# Editing a nanobody against UPF0235 protein A3E80_02770

The target was UPF0235 protein A3E80_02770 from unclassified Chlamydiota.

Target sequence, possibly one domain of the protein: MRHFRGQVVIDKEDLVVKVAPNASKNEIIGWREGILCVRIKGIPEKGRVNEELIEFLADALDISKSRIEIVSGHTSRIKRLKIQEKNWRDRIK

Starting nanobody, numbered sequentially rather than by an antibody scheme: QVQLVESGGGLVQAGGSLRLSCAASGRTSSIKATAWFRQAPGKEREFVAAVSRKDYVRYADSVKGRFTISRDNAKNTVFLQMNSLKPEDTAVYYCAATTRRGFFIMASQANYWGQGTQVTVSS

Computed backbone of the complex, before any changes:
Amino acid sequence: MRHFRGQVVIDKEDLVVKVAPNASKNEIIGWREGILCVRIKGIPEKGRVNEELIEFLADALDISKSRIEIVSGHTSRIKRLKIQEKNWRDRIK
Amino acid sequence: QVQLVESGGGLVQAGGSLRLSCAASGRTSSIKATAWFRQAPGKEREFVAAVSRKDYVRYADSVKGRFTISRDNAKNTVFLQMNSLKPEDTAVYYCAATTRRGFFIMASQANYWGQGTQVTVSS
């Protein structure tokens, strides 16, 4: 039997990102408690930050944008992404 | 082929500043990112900062807020502005470049290296 204790179960293969928008440059700040903190250029309007984030991470990981999907947090500064690339964590340390 | 030449190193007192330059020549259009590494005597070469051709940046924790990496694309030159220098910043500083996307995470990912420039910070 499975129990829910009110704790969110995070898939270990998902990337959790905290985004600071309106930056002058895109930057990887670093990891804080399993969350990748980044700065992203541009004003947070109507998915523009999300599109810029995906392009930034695709370049940082050297993968196609099509392998990155925001699965939750589309309007939140904290976003959960699915990365369809084996061992992607080795590419961003 | 790409050649990288560092300059701007020297002796400076703690609290001072230096600006390092990394001039690239040859097939510079192939460069996707440029980074600075440093190596103190008896220590491993360590990452300092990186900038991509799209001006994406990353810094080592030990230098954040003190060092700034930037590019002058017209001159194929990358700079490292080093402020608030500390004795522990003393090292040979190396410029490195890659021809694939991604930020430099480890030295093994670099395709080209400069010869290095000495930075010495006295107390």
């Amino acid at each position: 039997m499975r129990h829910f204790r009110g704790q969110v179960v995070i898939d270990k293969e998902d990337l959790v990102v905290k985004v600071a928008p309106n930056a002058s440059k895109n930057e990887i700040i670093g990891w804080r408690e399993g969350i990748l903190c980044v700065r992203i250029k541009g004003i947070p309007e109507k998915g523009r930050v999300n599109e810029e984030l995906i392009e930034f991470l695709a370049d940082a990981l050297d993968i196609s944008k099509s392998r990155i999907e925001i699965v939750s947090g589309h309007t939140s500064r904290i976003k959960r992404l699915k990365i369809q690339e084996k061992n992607w964590r080795d590419r961003i340390k | 082929q790409v050649q990288l030449v560092e300059s701007g190193g020297g002796l400076v007192q703690a609290g001072g500043s230096l600006r390092l330059s990394c001039a690239a020549s040859g097939r510079t259009s192939s460069i996707k990112a440029t980074a600075w590494f440093r190596q103190a005597p008896g220590k491993e070469r360590e990452f300092v900062a990186a900038v991509s051709r799209k001006d994406y940046v990353r810094y080592a924790d030990s230098v954040k807020g003190r060092f700034t990496i930037s590019r002058d694309n017209a001159k194929n030159t990358v700079f490292l502005q080093m402020n608030s220098l500390k004795p522990e910043d003393t090292a040979v500083y190396y410029c490195a470049a890659t021809t694939r996307r991604g930020f430099f995470i480890m030295a093994s990912q670099a395709n080209y290296w400069g010869q290095g420039t000495q930075v010495t910070v006295s107390s």

All structures and binding outcomes described here were predicted by computation, and none was measured in an experiment.

## 1. Aspartate 55 to serine

The first design changed aspartate 55 to serine in the binder's CDR2 loop, and predicted affinity fell sharply. Asp55 had only grazed target Lys25 and Asn26, yet with serine the nanobody could not be placed reliably. Such light contacts did not explain the loss. The starting sequence remained the current lead.

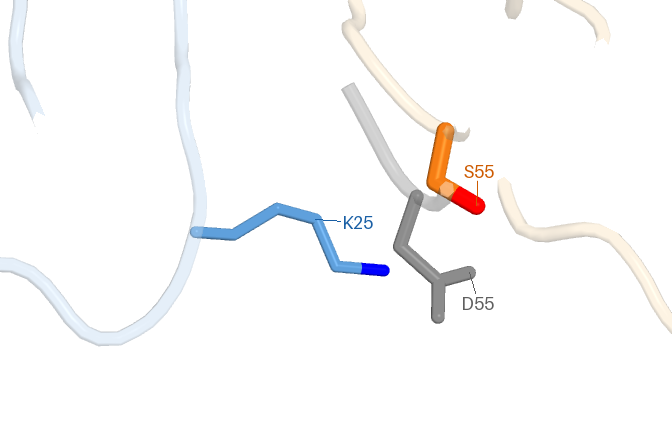
Binder aspartate 55 to serine near target Lys25, with the old side chain in gray, the new one in orange and the target in blue. Each close-up shows one of several predicted models, with close polar atoms joined by dashes; the discussion ignores those that don't recur across predictions.

## 2. Tyrosine 56 to arginine

Changing tyrosine 56 to arginine in CDR2 made the modelled interaction much weaker. The tyrosine had rested against target Asn26, in a loop, and Phe56 and Asp59, in a helix. The edited design had no dependable pose and was dropped. Although arginine can pair with aspartate, its flexible chain was probably a poor substitute for a flat ring.

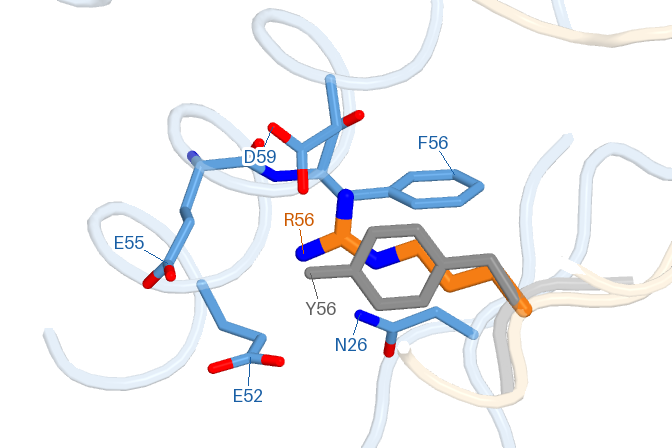
Binder tyrosine 56 to arginine, overlaid on the earlier pose, with target Asn26, Phe56 and Asp59.

## 3. Valine 57 to threonine

The CDR2 edit of valine 57 to threonine gave a far poorer predicted binder and was not kept. Val57 had formed backbone-to-backbone hydrogen bonds with target Asn26 and Ile28 while packing against Glu27, much as neighbouring strands pair. With threonine, no convincing complex emerged. The side chains are similar in shape, which suggested that added polarity was the difficulty.

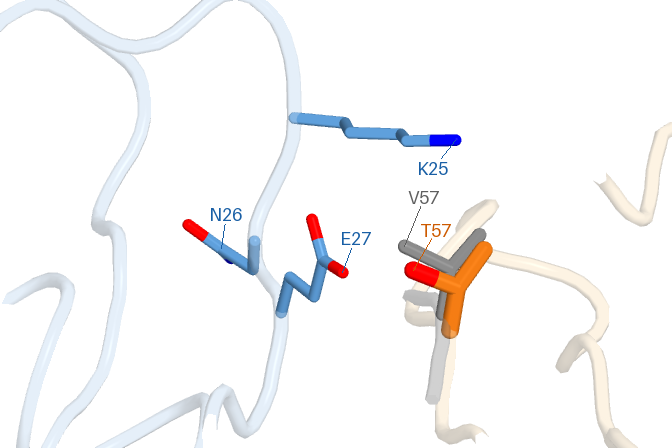
Binder valine 57 to threonine beside target Lys25, Asn26 and Glu27.

## 4. Lysine 54 to glutamine

Editing lysine 54 to glutamine, also in CDR2, was predicted to destabilize the complex severely. Lys54 had formed salt bridges with Glu55 and Asp59 on the target helix. Glutamine can donate hydrogen bonds but offers no positive charge to this acidic surface, which may be why the binding mode became uncertain. The lysine stayed.

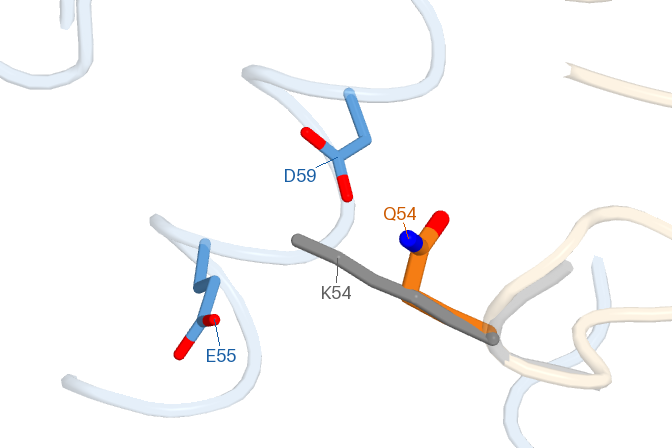
Binder lysine 54 to glutamine, superimposed on the earlier pose, with target Glu55 and Asp59.

## 5. Tyrosine 56 to serine

A design changing tyrosine 56 to serine was expected to be a much weaker binder than the current lead. The ring's packing against target Asn26, Phe56 and Asp59 gave way to an unresolved interface. Serine was presumably too small to cover the same surface, and the edit was discarded.

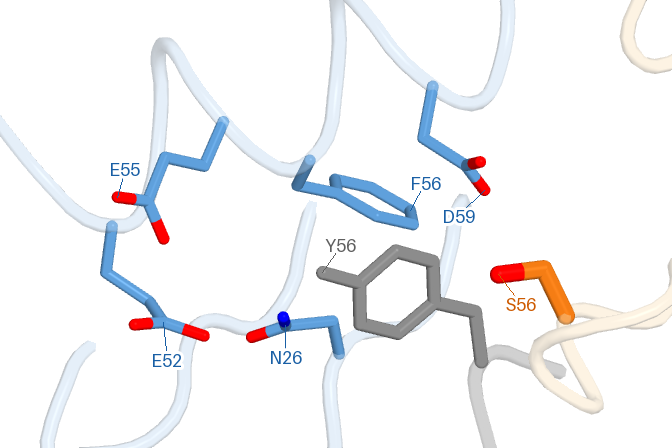
Binder tyrosine 56 to serine among target residues including Asn26, Phe56 and Asp59.

## 6. Tyrosine 56 to histidine

With the edit of binder tyrosine 56 to histidine, predicted affinity fell steeply, and the current lead stood. Histidine retained a ring, but a smaller and more polar one than had lain against target Asn26, Phe56 and Asp59. No reliable pose was found, implying that aromatic character alone was not enough.

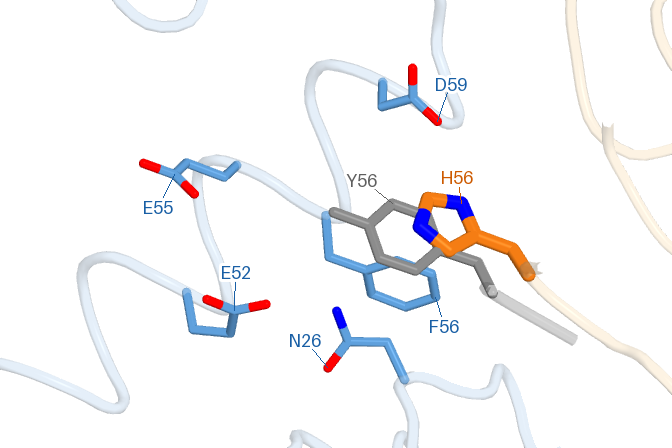
Binder tyrosine 56 to histidine, shown with target Asn26, Phe56 and Asp59.

## 7. Arginine 101 to proline

In the binder's CDR3 loop, changing arginine 101 to proline greatly weakened the modelled interaction. Arg101 had packed against target Asp59 and Asp62, formed salt bridges with them and hydrogen-bonded to the backbone of Ile63. The proline design could not be positioned with confidence and was set aside. Lost charge, lost reach and a restricted backbone could all have contributed.

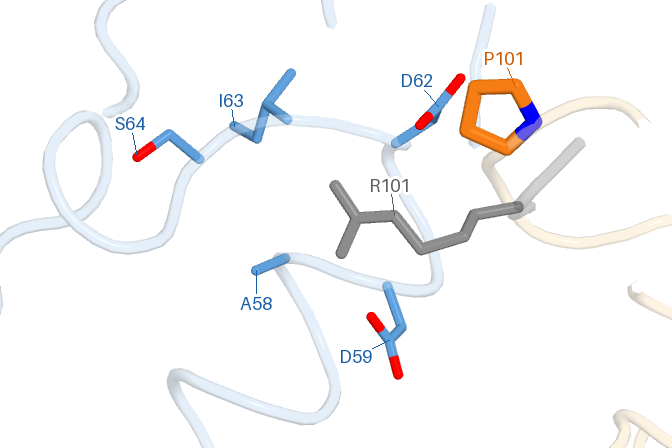
Binder arginine 101 to proline, overlaid on the earlier pose, with target Asp59, Asp62 and Ile63.

## 8. Arginine 100 to valine

The neighbouring CDR3 edit, arginine 100 to valine, produced a much poorer predicted binder. Arg100 had made a salt bridge with Asp62 in the loop following the target helix. A short hydrocarbon side chain cannot pair with a carboxylate, a plausible reason why no trustworthy pose remained. Arginine was retained.

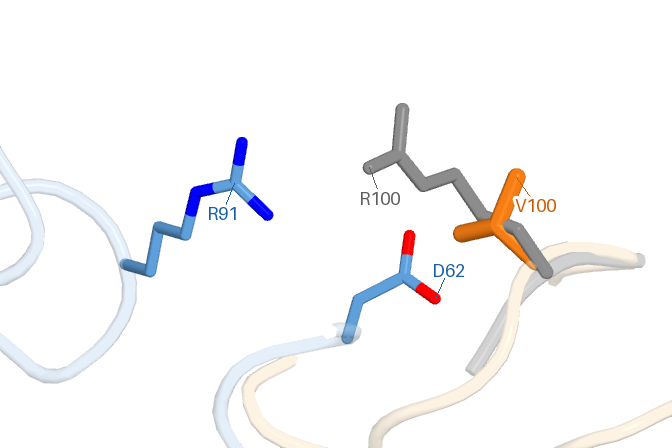
Binder arginine 100 to valine near target Asp62 and Arg91.

## 9. Methionine 106 to lysine

With the edit of methionine 106 to lysine in CDR3, predicted affinity rose, and this design became the current lead. Neither side chain touched the target consistently, but contacts shifted elsewhere. Binder Phe104 gained packing against target Ile28 and Ile92, while target Lys93 lost its backbone hydrogen bond from binder Arg58 and its packing with binder Ile105. The benefit may have been indirect, through a loop arrangement that brought Phe104 onto a hydrophobic patch.

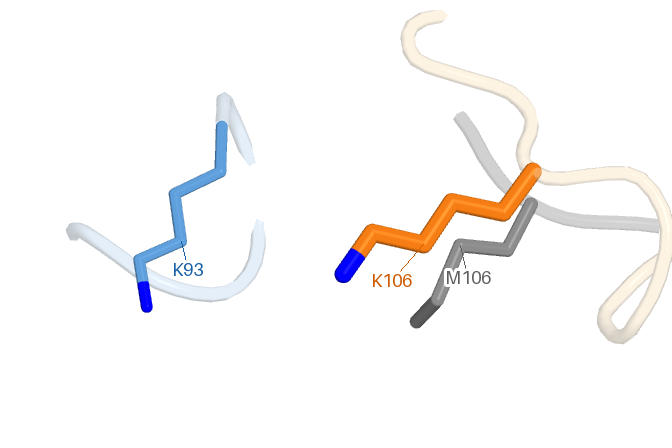
Binder methionine 106 to lysine, shown with target Lys93.

## 10. Glycine 102 to lysine

Changing glycine 102 to lysine in CDR3, with Lys106 now in place, was predicted to destabilize the complex greatly. The glycine backbone had hydrogen-bonded to the backbone of target Asp59, whereas the edited design had no credible pose. So close an approach probably left little room for a side chain, even one of complementary charge. Glycine was kept.

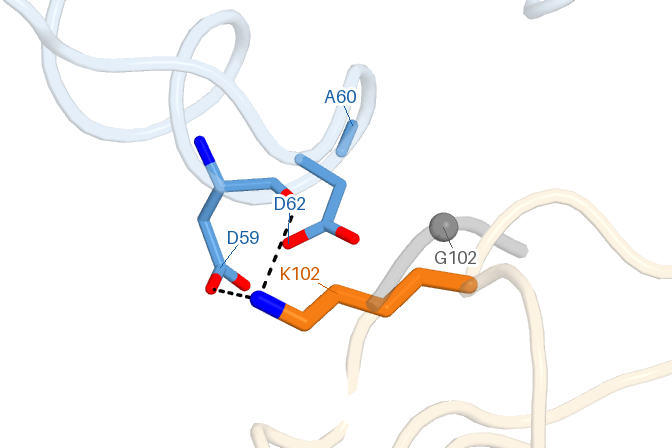
Binder glycine 102 to lysine beside target Asp59, Ala60 and Asp62.

## 11. Tyrosine 56 to phenylalanine

After the edit of binder tyrosine 56 to phenylalanine, the modelled interaction got far weaker, leaving the current lead unchanged. The new ring still lay against target Asn26, Phe56 and Asp59, but the salt bridge between binder Arg100 and target Asp62 disappeared. The tyrosine hydroxyl thus appeared to matter, although the local contacts did not show why.

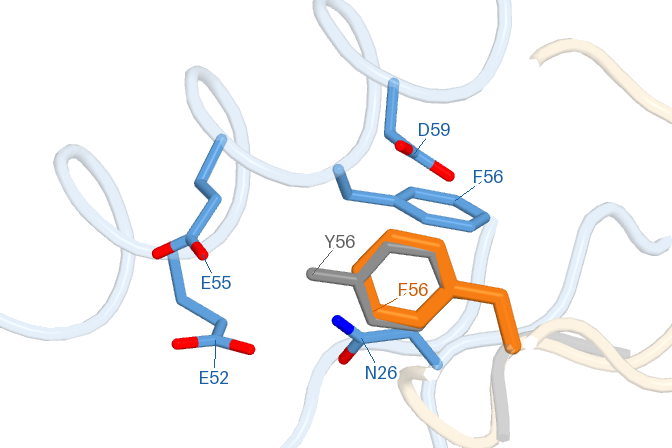
Binder tyrosine 56 to phenylalanine alongside target Asn26, Phe56 and Asp59.

## 12. Phenylalanine 103 to tyrosine

Editing phenylalanine 103 to tyrosine in CDR3 caused a large fall in predicted affinity. Phe103 had nestled against target Ile28, Phe56 and Ala60. Tyrosine instead packed against Ile28 and Ile92, with a backbone hydrogen bond to Ala60.

Binder Val57 gained contact with target Lys25, but binder Arg100 lost its bridge to Asp62, and binder Arg101 lost its packing against Asp59 and its hydrogen bond to Ile63. The added hydroxyl probably fitted the nonpolar site poorly and displaced the loop. The edit was not carried forward.

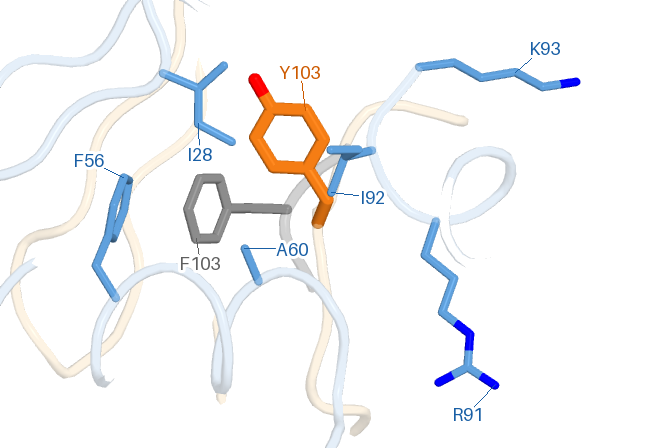
Binder phenylalanine 103 to tyrosine among target Ile28, Phe56, Ala60 and Ile92.

## 13. Valine 57 to asparagine

The design changing valine 57 to asparagine in CDR2 was expected to be a far weaker binder and was rejected. Asn57 preserved the backbone hydrogen bonds to target Asn26 and Ile28 and the packing against Glu27, so the contacts left the result unexplained. Together with the threonine design, it suggested a preference for a nonpolar side chain beside the paired backbones.

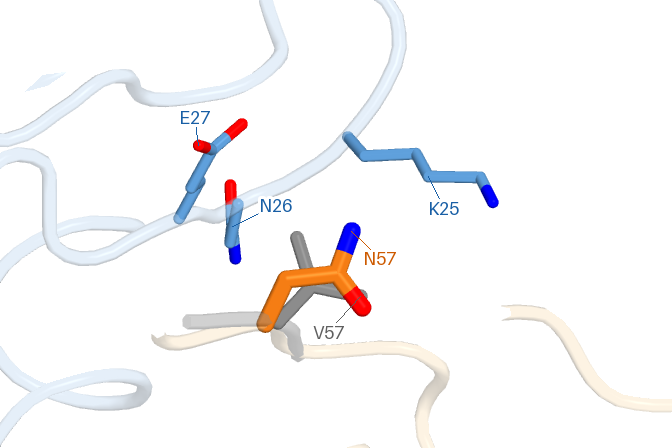
Binder valine 57 to asparagine next to target Lys25, Asn26 and Glu27.

## 14. Arginine 101 to tyrosine

Changing arginine 101 to tyrosine in CDR3 made for a much poorer predicted binder. Where arginine had engaged target Asp59, Asp62 and the Ile63 backbone, tyrosine yielded no well-defined complex. A large neutral ring apparently could not replace a charged hydrogen-bond donor here, and the current lead held.

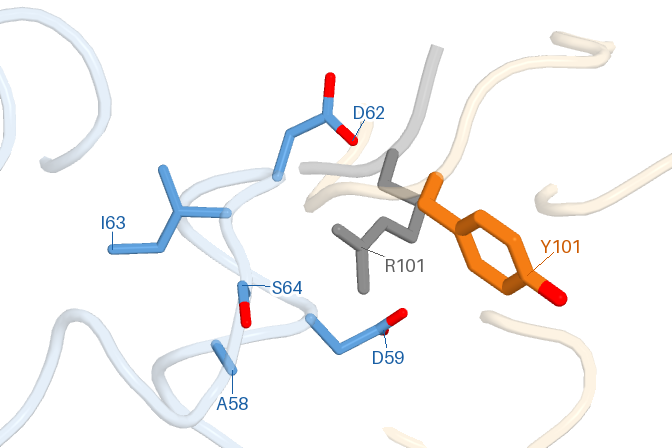
Binder arginine 101 to tyrosine, shown with target Asp59, Asp62 and Ile63.

## 15. Arginine 101 to lysine

The edit of binder arginine 101 to lysine left the modelled interaction much weaker and was not adopted. Lysine kept a salt bridge to target Asp59 and packing against Asp62, but lacked the bridge to Asp62 and the hydrogen bond to the Ile63 backbone. Binder Arg100 also lost its bridge to Asp62. Charge alone seemed insufficient, probably because arginine's broad guanidinium group can reach more partners at once.

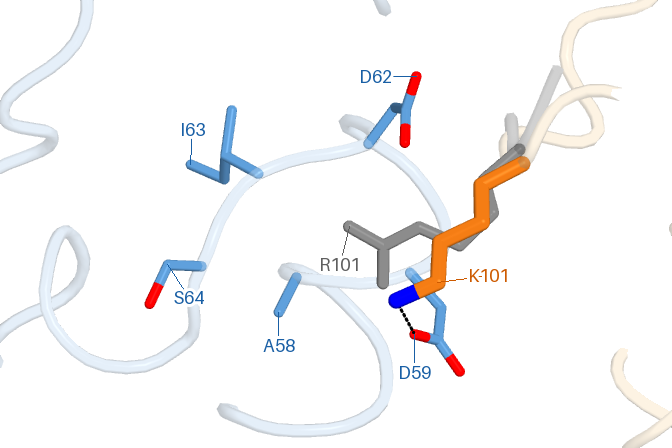
Binder arginine 101 to lysine near target Asp59, Asp62 and Ile63.

## 16. Tyrosine 56 to asparagine

When a design changed binder tyrosine 56 to asparagine, predicted affinity fell, though less severely than with the other replacements here. Asn56 packed against target Asn26 and Phe56 and added a hydrogen bond to Asn26, but no longer contacted Asp59. Binder Phe104 also lost its packing against target Ile28 and Ile92. The new hydrogen bond may have partly offset these losses, but tyrosine stayed.

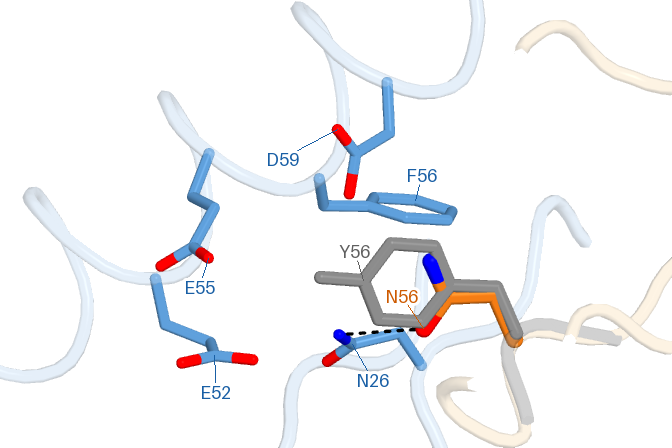
Binder tyrosine 56 to asparagine with target Asn26, Phe56 and Asp59 nearby.

## 17. Threonine 34 to serine

In CDR1, the edit of threonine 34 to serine was predicted to stabilize the complex, and it joined Lys106 in the current lead. Neither residue made lasting contact with the target. At the interface, binder Lys54 lost its salt bridge to target Asp59, which did not account for a gain. Removing a methyl group may have subtly altered packing within the nanobody.

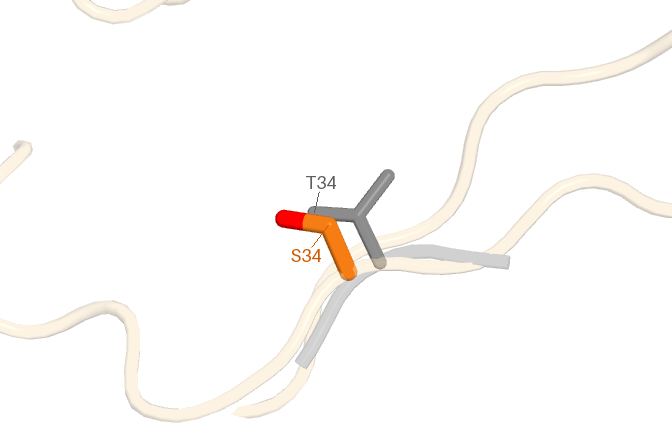
Binder threonine 34 to serine, with no target residue close enough to draw.

## 18. Asparagine 111 to aspartate

Changing asparagine 111 to aspartate in CDR3 gave a poorer predicted binder than the current lead, so asparagine was retained. The position had no persistent target contact before or after, and binder Arg101 even gained a salt bridge to target Asp59. These contacts did not explain the decline, though added negative charge might have been unfavorable when approaching an acidic site.

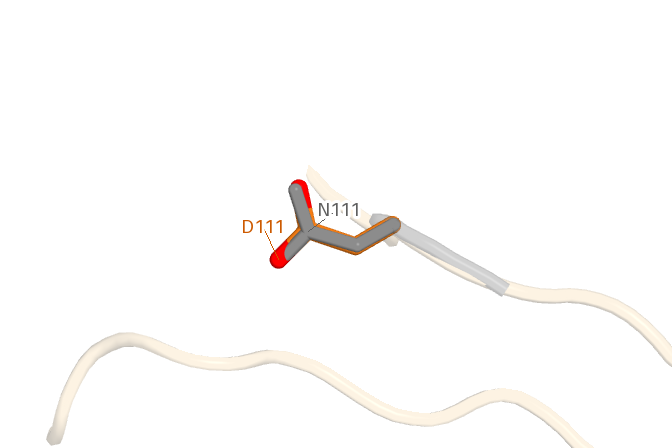
Binder asparagine 111 to aspartate, with no target residue near enough to appear.

## 19. Aspartate 55 to glycine

With the CDR2 edit of aspartate 55 to glycine, the modelled interaction got weaker, and the current lead was kept. Aspartate had brushed target Lys25 and Asn26, while glycine brushed only Asn26, and binder Ser52 gained a hydrogen bond to target Asp59. Since serine had also fared poorly at position 55, the aspartate may have served mainly to shape its own loop.

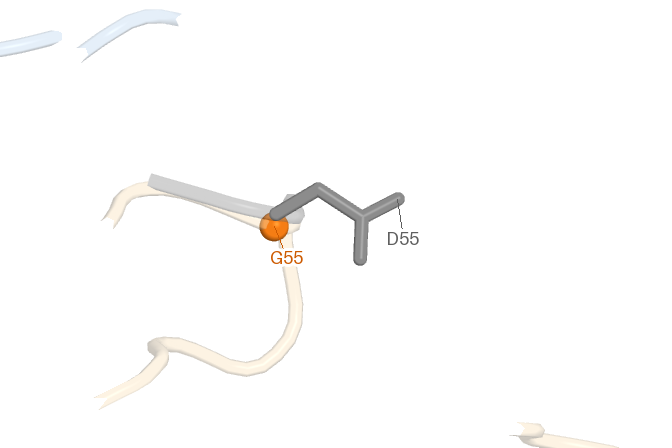
Binder aspartate 55 to glycine, with no target residue within drawing distance.

## The final design and what the predictions favored

The best design overall was design 17, combining methionine 106 to lysine with threonine 34 to serine. It was expected to be a much stronger binder than the starting nanobody, and its interface was modelled with confidence.

Final sequence: QVQLVESGGGLVQAGGSLRLSCAASGRTSSIKASAWFRQAPGKEREFVAAVSRKDYVRYADSVKGRFTISRDNAKNTVFLQMNSLKPEDTAVYYCAATTRRGFFIKASQANYWGQGTQVTVSS

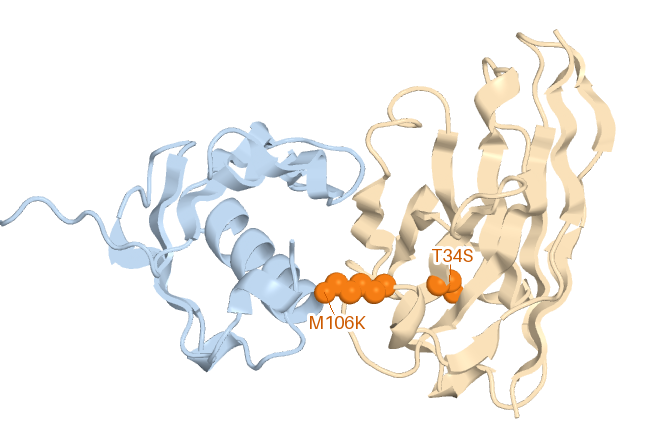
The whole final complex, with the target in pale blue, the binder in pale orange and side chains that differ from the start as orange spheres.

Along the target's strand, the predictions favored backbone pairing of a nonpolar binder Val57 with target Asn26 and Ile28. Binder Arg58, Tyr59 and framework Lys64 added contacts with target Ile28, Glu27 and Ile29, respectively, but were never edited.

At the acidic helix and adjoining loop, they favored positive binder side chains: Lys54 facing target Glu55, and Arg100 and Arg101 facing Asp62. At position 101, even lysine was a poor substitute. Glycine at binder position 102 appeared to allow a close backbone approach to target Asp59.

For packing, they favored particular aromatic residues on the binder: Tyr56 against target Asn26, Phe56 and Asp59, and Phe103 against Ile28, Phe56 and Ala60. Binder Phe104 extended this hydrophobic contact to target Ile92.

The predictions argued against removing those positive charges, exchanging tyrosine and phenylalanine at 56 or 103, adding polarity at 57, adding bulk at 102, replacing Asp55 or introducing aspartate at 111. The predicted gains came from leaving the contacting residues intact and placing Ser34 and Lys106 at positions without steady contact with the target.